The starting design was an 89-residue helical minibinder set against a putative esterase/lipase from Robiginitalea.

Target sequence: MSDHEPEYPTEKSVSYTTREPYFTLGNPHLGAGNTWIVFHGIGQLARFFLRNFNHLDLTRNYVLAPQAPSLYYTSDTYDRVGASWLTRENTQGHMENLLAYLDVMAAEEGLKDCNNLIAFGYSQGVSVLCRWVARRRITCRRIVLYAGRIPEELRPADFEHLPEGCRVELYHGDSDPMADKWGRKELADHARKVFGSRLEIINYRGGHELQRKWIREK

Starting binder sequence: SDDDDDDDNRQIEAIMDRMAAMLDKSDGEEAENLRSMLRNIRRNRGSMSKEEIQDRLFMLYEIMVSDPELSNEEDREKLTELLRAFMKS

Folding the sequences together gives this model.
């Protein structure tokens, strides 16, 4: 009879320096224009996601798109690469790496000194945006949460650093099957709890798609 | 039941047929890559659970409706209708 249990592997880790891309539309400007940081959805690439922003006046709008760090083939013929921000494996460690990447990108682009930063998240990108702004205390003039969820662990205190004038917009399509699955009342209630008087909720006619008319200067 | 499985199969086929039609109207690198992804789902669906098929179809849906070069408003509305019906079944 066996009196032996199987051995489990030991996790070890190491730190190293990496280079990660991000993509831009337009050019940096002095003062009066907008700088956007935009977070794509699951399986997307930043260079394609930026097509949603190319109707903006790029003499007044500079758009930055970080690239989700987990690249993978989306087919068994190796024809397509997609990207994911996070997975269920080692989520906390990957979150810290993701936030560090965003911090370095933000420093490179001088976002701490930006008076007109707009943070825009689509779908899964909403959760990344919210966590970065909360945990790194990023100052924004405007936050756009499009077709996604605010992480359940976040509290009003996590956003007390935001300027008094910072507005938060939450968009969901009235026929979006993901909003139905997540629970529309629960989504709205949590958003109101977290953002309070900053919040405007927009229920547009449509599904999960990103409608260009809602990607706008205000 | 066998009737429920047949309904799911018809809904999945309707979604994939719509996606294929939308992609056939599109040119470019992303459209070609998404056609390959869709063929993969068709080829392997017999070994996939309903949940796995849902996950892959939702990823395709999100990519296609969030890229202005892959869909117009009418296509997005129809695909959304199909996805909503599938989620309710």
């Amino acid at each position: 009879m066996s009196d032996h249990e199987p051995e489990y592997p030991t996790e070890k880790s190491v730190s190293y320096t990496t280079r990660e891309p991000y993509f831009t539309l337009g050019n940096p400007h002095l003062g009066a224009g907008n700088t956007w940081i935009v977070f794509h959805g699951i399986g997307q690439l930043a260079r394609f996601f930026l097509r949603n922003f190319n109707h903006l006046d790029l003499t007044r709008n500079y758009v930055l798109a970080p690239q989700a760090p987990s690249l993978y083939y989306t087919s068994d013929t190796y024809d397509r690469v997609g990207a994911s921000w996070l997975t269920r494996e080692n989520t906390q460690g990957h979150m810290e790496n993701l936030l560090a990447y965003l911090d370095v990108m933000a420093a490179e682009e001088g976002l701490k000194d930006c008076n007109n930063l707009i943070a825009f998240g689509y779908s899964q990108g909403v959760s990344v945006l919210c966590r970065w702004v909360a945990r790194r205390r990023i100052t924004c003039r405007r936050i756009v949460l499009y077709a996604g969820r605010i992480p359940e662990e976040l509290r009003p205190a996590d956003f007390e650093h935001l300027p008094e004038g910072c507005r938060v917009e939450l968009y969901h399509g009235d026929s979006d099957p993901m909003a139905d699955k997540w629970g529309r009342k629960e989504l709205a209630d949590h958003a109101r709890k977290v953002f309070g008087s900053r919040l405007e909720i927009i229920n547009y006619r449509g599904g999960h798609e990103l409608q260009r008319k809602w990607i706008r200067e205000k | 039941s066998d009737d429920d499985d047949d309904d799911d199969n018809r809904q999945i086929e309707a979604i994939m047929d719509r996606m294929a039609a939308m992609l056939d109207k599109s040119d470019g690198e992303e459209a070609e890559n998404l056609r390959s992804m869709l063929r993969n789902i068709r080829r392997n669906r017999g070994s996939m659970s309903k949940e796995e098929i849902q996950d892959r179809l939702f990823m395709l849906y999100e990519i296609m409706v969030s890229d202005p070069e892959l869909s117009n408003e009418e296509d997005r509305e129809k695909l959304t209708e199909l996805l909503r019906a599938f989620m309710k079944s």

The binder met the target with three helices. Helix 2 ran from target Arg47 and Phe48 to the loop spanning Thr74 to Arg80. Helix 3 lay in the middle, with binder Glu62 reaching target Ile42, Tyr122, Ser123 and His208. Helix 4 lay along target Ser175, Pro177 and Glu209.

All structures and binding effects described here came from computer prediction, not from experiments. Each design was made from, and compared with, the best one so far, called the reference. Mutations always refer to binder residues.

## Design 1: Glu30 to Gln

Glu30, in helix 2, rested against target Phe48 and formed a salt bridge with Arg80. Changing it to Gln left the prediction about level, so the starting design remained the reference. Gln30 kept the Phe48 contact but lost the salt bridge, suggesting that this charge pair was dispensable.

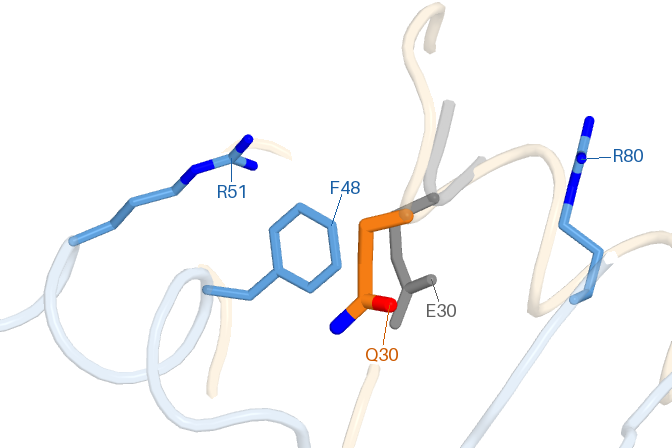
Glu30 to Gln near target Phe48, Arg51 and Arg80, with the old side chain gray, the new one orange and target residues blue. The close-ups each come from a single predicted structure, whose polar contacts are dashed; the text follows the consensus of the predictions, so the two can differ.

## Design 2: Arg76 to Asn

Arg76, in helix 4, lay against target Glu209. With Asn there, the modelled interaction got much stronger, and this design became the reference. Asn76 still touched Glu209, while binder Val65 gained a backbone hydrogen bond with target Leu210, and binder Glu73 a salt bridge with target Arg205. The shorter, neutral side chain may have let the binder settle closer.

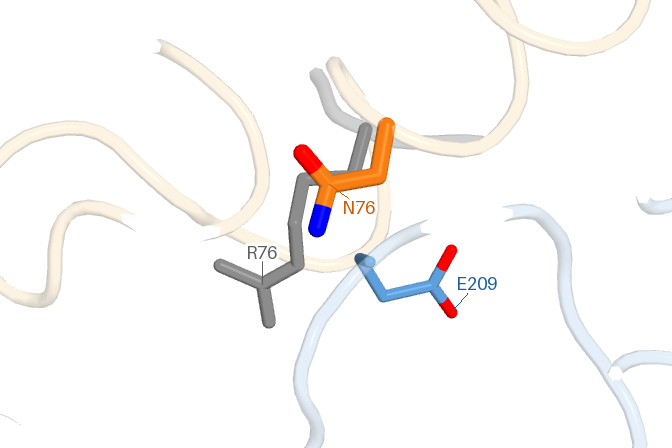
Arg76 to Asn beside target Glu209.

## Design 3: Glu77 to Gln, Thr80 to Gln

In helix 4, Glu77 formed a salt bridge with target Arg205, and Thr80 touched target Ser175 and Gly207. Making both Gln put the design far behind in the prediction. Gln80 hydrogen-bonded to the Gly207 backbone, but Gln77 had no lasting contact, and binder Glu73 also lost Arg205. Either the lost charge pairing or the longer side chain at 80 could have been responsible.

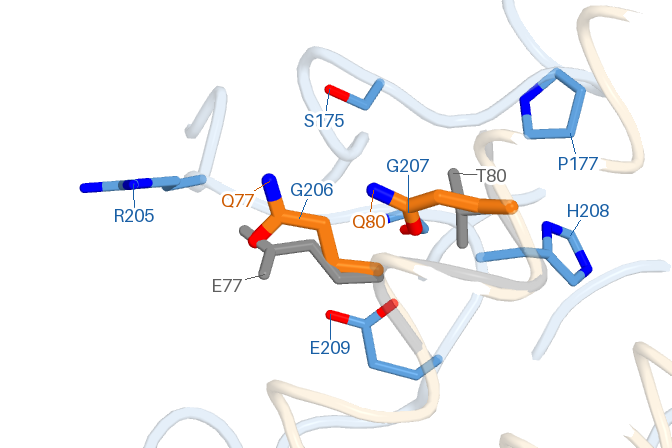
Glu77 to Gln and Thr80 to Gln near target Ser175, Arg205 and Gly207.

## Design 4: Phe58 to Asp

Phe58, in helix 3, nestled against target Met178 and His208. The Asp version ranked far worse, and the model could not place it reliably, so its contacts were unknown. A small, charged carboxylate was probably a poor substitute for a ring covering a largely nonpolar patch.

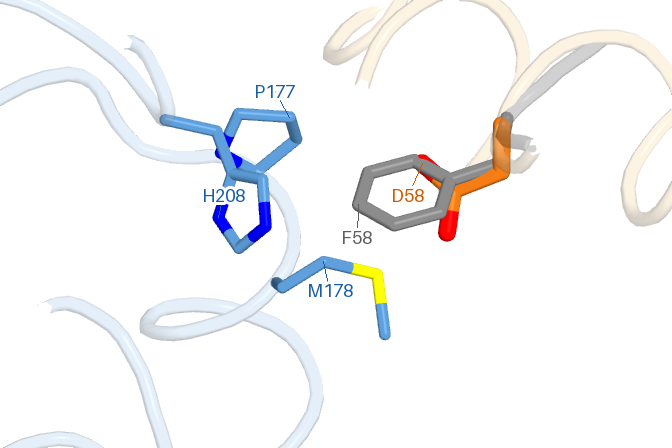
Phe58 to Asp, overlaid on the reference pose, near target Pro177, Met178 and His208.

## Design 5: Gln54 to Met, Thr80 to Ser

Gln54, in helix 3, had no persistent target contact, while Thr80 sat against target Ser175 and Gly207. This pair of mutations was expected to give a weaker binder. Met54 found no partner either. Ser80 hydrogen-bonded to the Ser175 backbone but no longer touched Gly207. Threonine's methyl group may have helped fill that space, though neither mutation was tried alone.

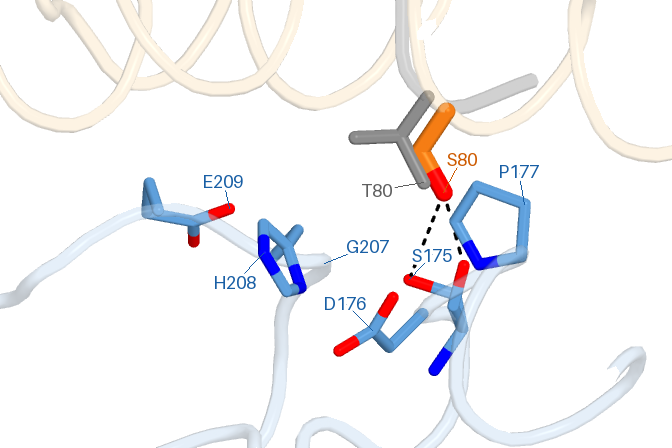
Thr80 to Ser near target Ser175, Pro177 and Gly207.

## Design 6: Ile63 to Leu

Ile63, in helix 3, touched target Gly43. Leu made no appreciable difference to the ranking, and the reference stood. The new side chain reached target Gln44 and Arg80 instead, so the site seemed to accept either hydrophobic shape.

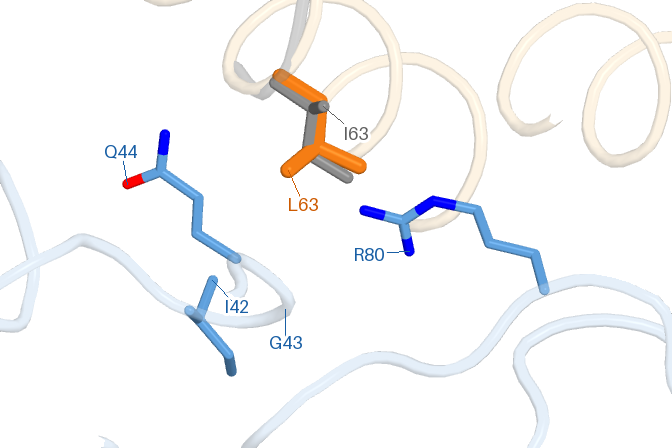
Ile63 to Leu near target Gly43, Gln44 and Arg80.

## Design 7: Asn33 to Glu, Arg84 to Lys

Asn33, in helix 2, leaned on target Arg80. Arg84, in helix 4, touched target Ser175 and Pro177 and formed a salt bridge with Asp180. With both mutated, the modelled interaction got weaker. Lys84 kept only Pro177, perhaps because it lacked arginine's reach. Glu33 touched Arg80 but also the like-charged target Asp79, so either mutation could have contributed.

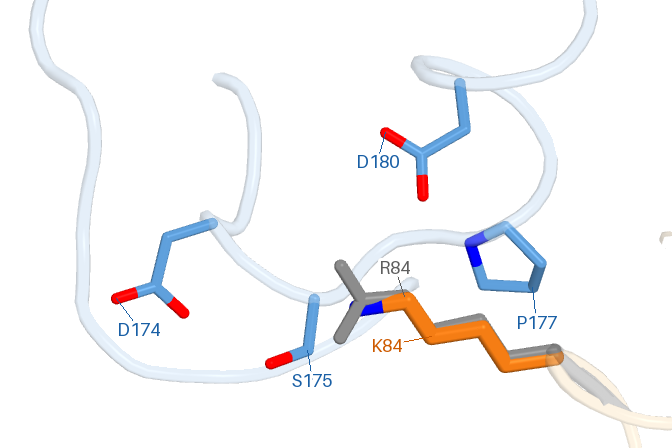
Arg84 to Lys near target Ser175, Pro177 and Asp180.

## Design 8: Glu62 to Arg, Glu69 to His

Glu62 hydrogen-bonded to target Ser123, His208 and the Ile42 backbone, and rested against Tyr122. Glu69, in the loop after helix 3, paired with target Arg51. The mutated design came out far behind in the prediction. Arg62 merely touched His208, and His69 met Arg51 without a salt bridge. Arginine was probably ill-suited to a pocket offering hydrogen-bond donors, although the loss at 69 may also have mattered.

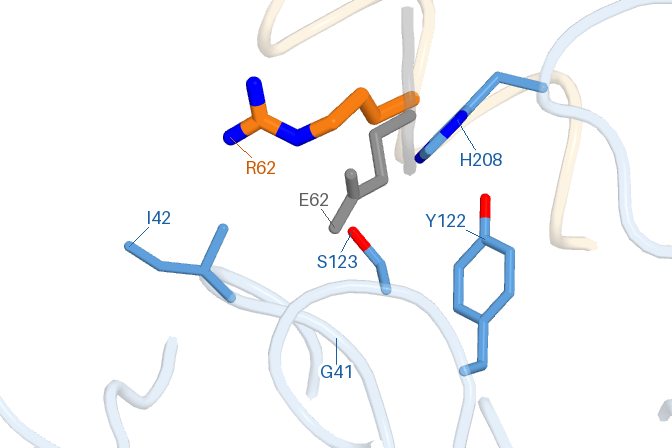
Glu62 to Arg near target Ile42, Tyr122, Ser123 and His208.

## Design 9: Ser66 to Lys

Ser66, at the end of helix 3, touched target Tyr122 and hydrogen-bonded to Gln44 and, through its backbone, Asn52. Lys here was expected to make a much weaker binder. No trustworthy binding arrangement emerged, plausibly because a long, charged side chain could not fit where serine had been tucked.

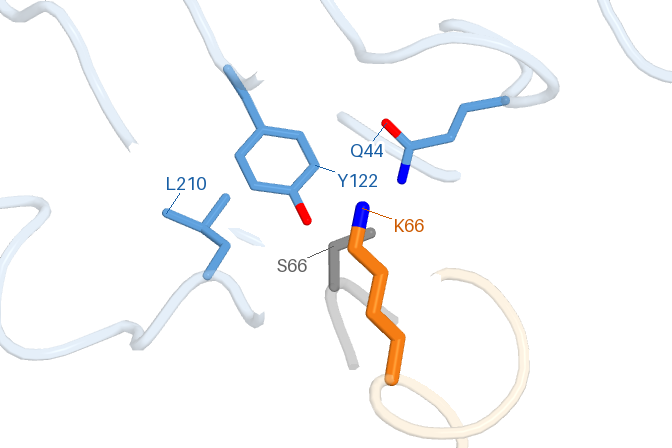
Ser66 to Lys near target Gln44, Tyr122 and Leu210.

## Design 10: Ser36 to Glu

Ser36, in helix 2, hydrogen-bonded to target Ser75, Thr77 and Asp79. Glu ranked about the same and was not carried forward. It kept the bonds to Ser75 and Thr77 but brought negative charge near target Asp76 and Asp79. This stretch may have been open enough to water to soften the repulsion.

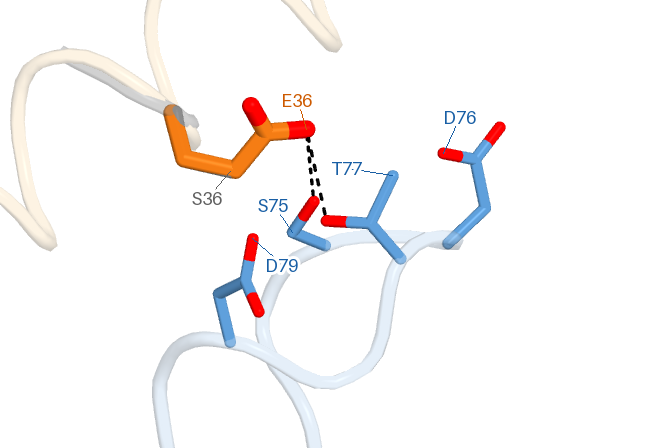
Ser36 to Glu near target Ser75, Asp76, Thr77 and Asp79.

## Design 11: Arg56 to Leu, Phe58 to Arg

In helix 3, Arg56 only grazed target Thr74, while Phe58 covered target Met178 and His208. Together, the mutations weakened the modelled interaction. Leu56 made no consistent contact. Arg58 kept Met178 but lost His208 and approached the positive target Lys181. As in design 4, a charge seemed to suit position 58 poorly, though Leu56 could not be ruled out.

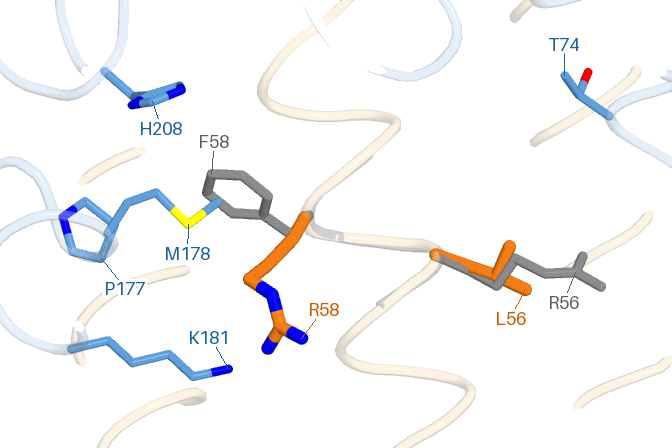
Arg56 to Leu and Phe58 to Arg near target Thr74, Met178, Lys181 and His208.

## Design 12: Glu30 to Ala, Glu62 to Phe

Glu30 met target Phe48 and Arg80, and Glu62 held its hydrogen bonds around target Ser123. The double mutant ranked much worse. Ala30 retained only Phe48, while Phe62 touched target Ile42, Met178 and His208 without hydrogen bonding. Since design 1 had tolerated losing the Arg80 salt bridge, the ring in the polar pocket was the likelier cause.

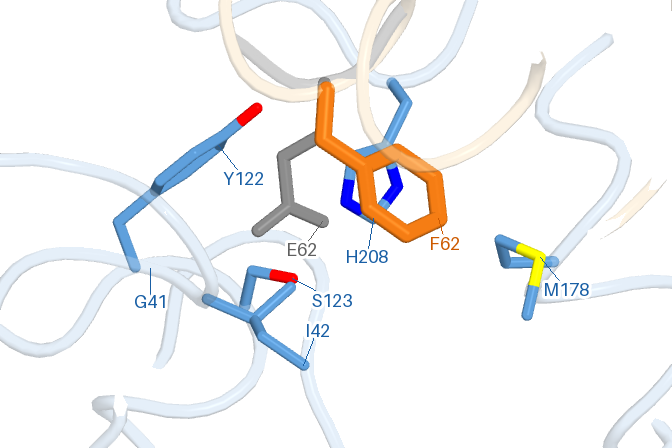
Glu62 to Phe near target Ile42, Ser123, Met178 and His208.

## Design 13: Val65 to Ala

Val65, in helix 3, lay against target Glu209 and shared a backbone hydrogen bond with Leu210. The Ala design fell behind in the prediction. It kept both contacts and also touched target His208, so its own contacts did not explain the drop. A small shift may have, since binder Phe58 lost His208 and binder Glu73 lost target Arg205.

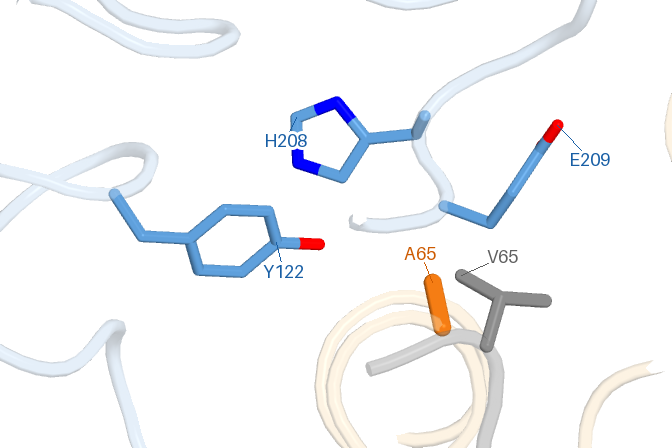
Val65 to Ala near target Tyr122, His208 and Glu209.

## Design 14: Glu30 to Tyr, Glu73 to Asp

Glu30 touched target Phe48 and paired with Arg80, while Glu73, in helix 4, paired with target Arg205. The result was expected to be a weaker binder. Tyr30 kept only Phe48. Asp73 made no stable contact, and binder Glu77 lost Arg205 as well. Aspartate was perhaps too short, though tyrosine's bulk could have played a part.

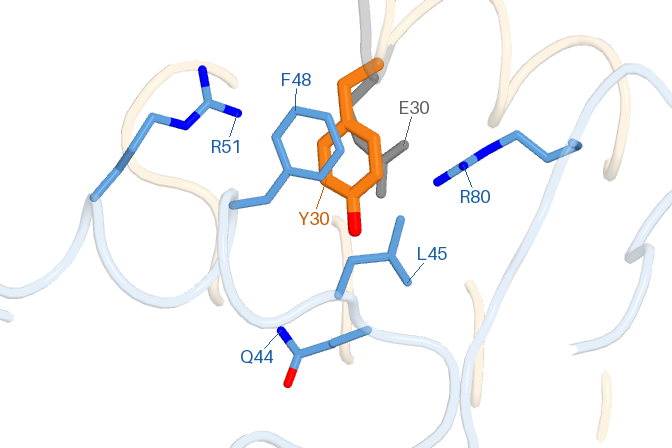
Glu30 to Tyr near target Phe48, Arg51 and Arg80.

## Design 15: Asn40 to Ser, Glu62 to Gln

Asn40, in helix 2, touched target Ser75, and Glu62 hydrogen-bonded to target Ile42, Ser123 and His208. This design came out ahead in the prediction and became the reference. Ser40 added a hydrogen bond to the backbone of target Asp76. Gln62 kept the Ile42 and Ser123 bonds, only touched His208, and gained contact with target Gly41 and a backbone hydrogen bond with Tyr122. A neutral amide may have filled the pocket without the cost of burying a charge, but the credit could not be divided between the mutations.

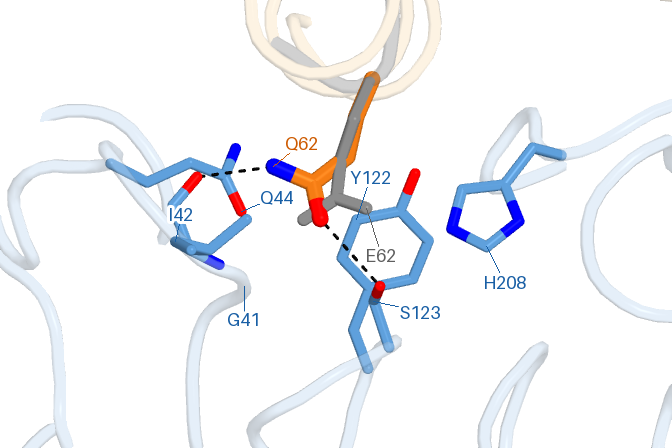
Glu62 to Gln near target Gly41, Ile42, Tyr122, Ser123 and His208.

## Design 16: Ser36 to Ala

Ser36 now hydrogen-bonded to target Thr77 and Asp79. With Ala, the modelled interaction was essentially unchanged, and the reference was kept. Ala36 simply rested against Asp79. Taken with design 10, this suggested that the serine's hydrogen bonds contributed little.

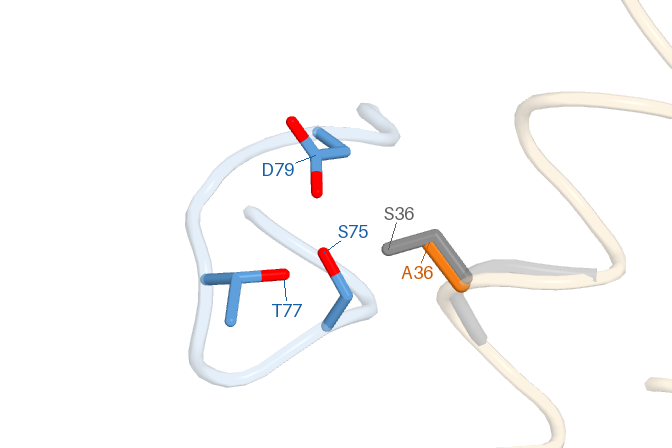
Ser36 to Ala near target Ser75, Thr77 and Asp79.

## Design 17: Met59 to Val

Met59, in helix 3, lay across target Ile42 and Gly43. Val finished roughly even in the prediction and was not adopted. It only brushed Ile42, so methionine's extra reach appeared to add little.

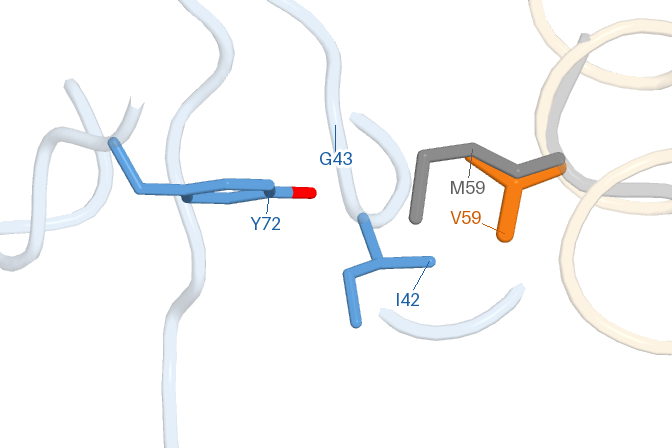
Met59 to Val near target Ile42, Gly43 and Tyr72.

## Design 18: Glu30 to Arg

Glu30 still sat against target Phe48 and paired with Arg80. Arg in its place ranked far worse. It kept Phe48 but lost the salt bridge and came close to target Arg51. Because neutral Gln had been tolerated, repulsion among the arginines was a likelier explanation than the missing bridge.

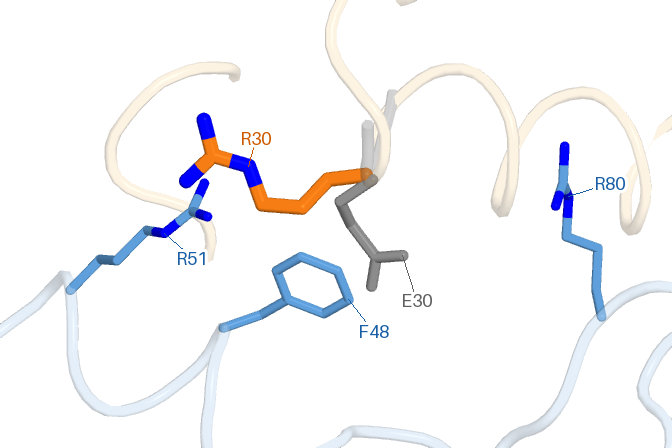
Glu30 to Arg near target Phe48, Arg51 and Arg80.

## What the predictions favored

The best overall was design 15, which carried Asn40 to Ser, Glu62 to Gln and Arg76 to Asn. It ranked far better than the start, with a confidently modelled interface.

Final binder sequence: SDDDDDDDNRQIEAIMDRMAAMLDKSDGEEAENLRSMLRSIRRNRGSMSKEEIQDRLFMLYQIMVSDPELSNEEDNEKLTELLRAFMKS

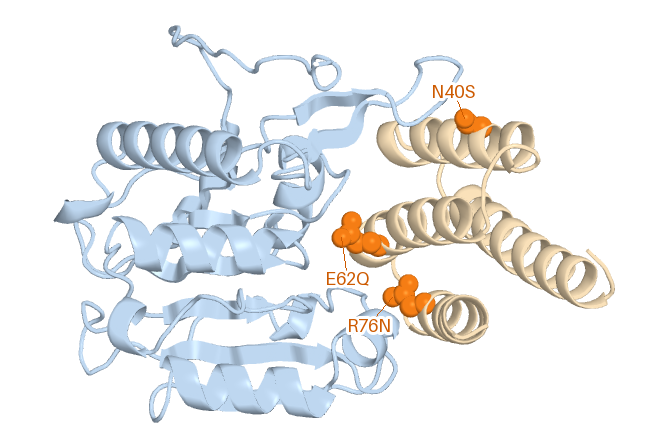
The final complex, with the target pale blue, the binder pale orange and the side chains that differ from the start shown as orange spheres.

Binder helix 3 appeared to carry the core of the interface. The predictions favored aromatic Phe58 over target Met178 and His208, a mid-sized hydrogen-bonding residue at 62 (Gln or Glu) beside target Ser123, Val over Ala at 65, and small, polar Ser66 by target Gln44.

In helix 4, the clearest gain came from short, neutral Asn76 beside target Glu209. Paired mutations gave weaker support for keeping Glu73 and Glu77 near target Arg205, Thr80 by target Ser175, and Arg84 by target Asp180. In helix 2, Ser40 suited the target's Asp76 loop, though it was never tried alone. Binder positions 36, 59 and 63 accepted the substitutions tried.

The predictions argued against charge at binder position 58, Lys at 66 and, less directly, Arg or Phe at 62. At position 30, they favored an acidic or neutral amide side chain and disfavored a positive charge facing target Arg51 and Arg80.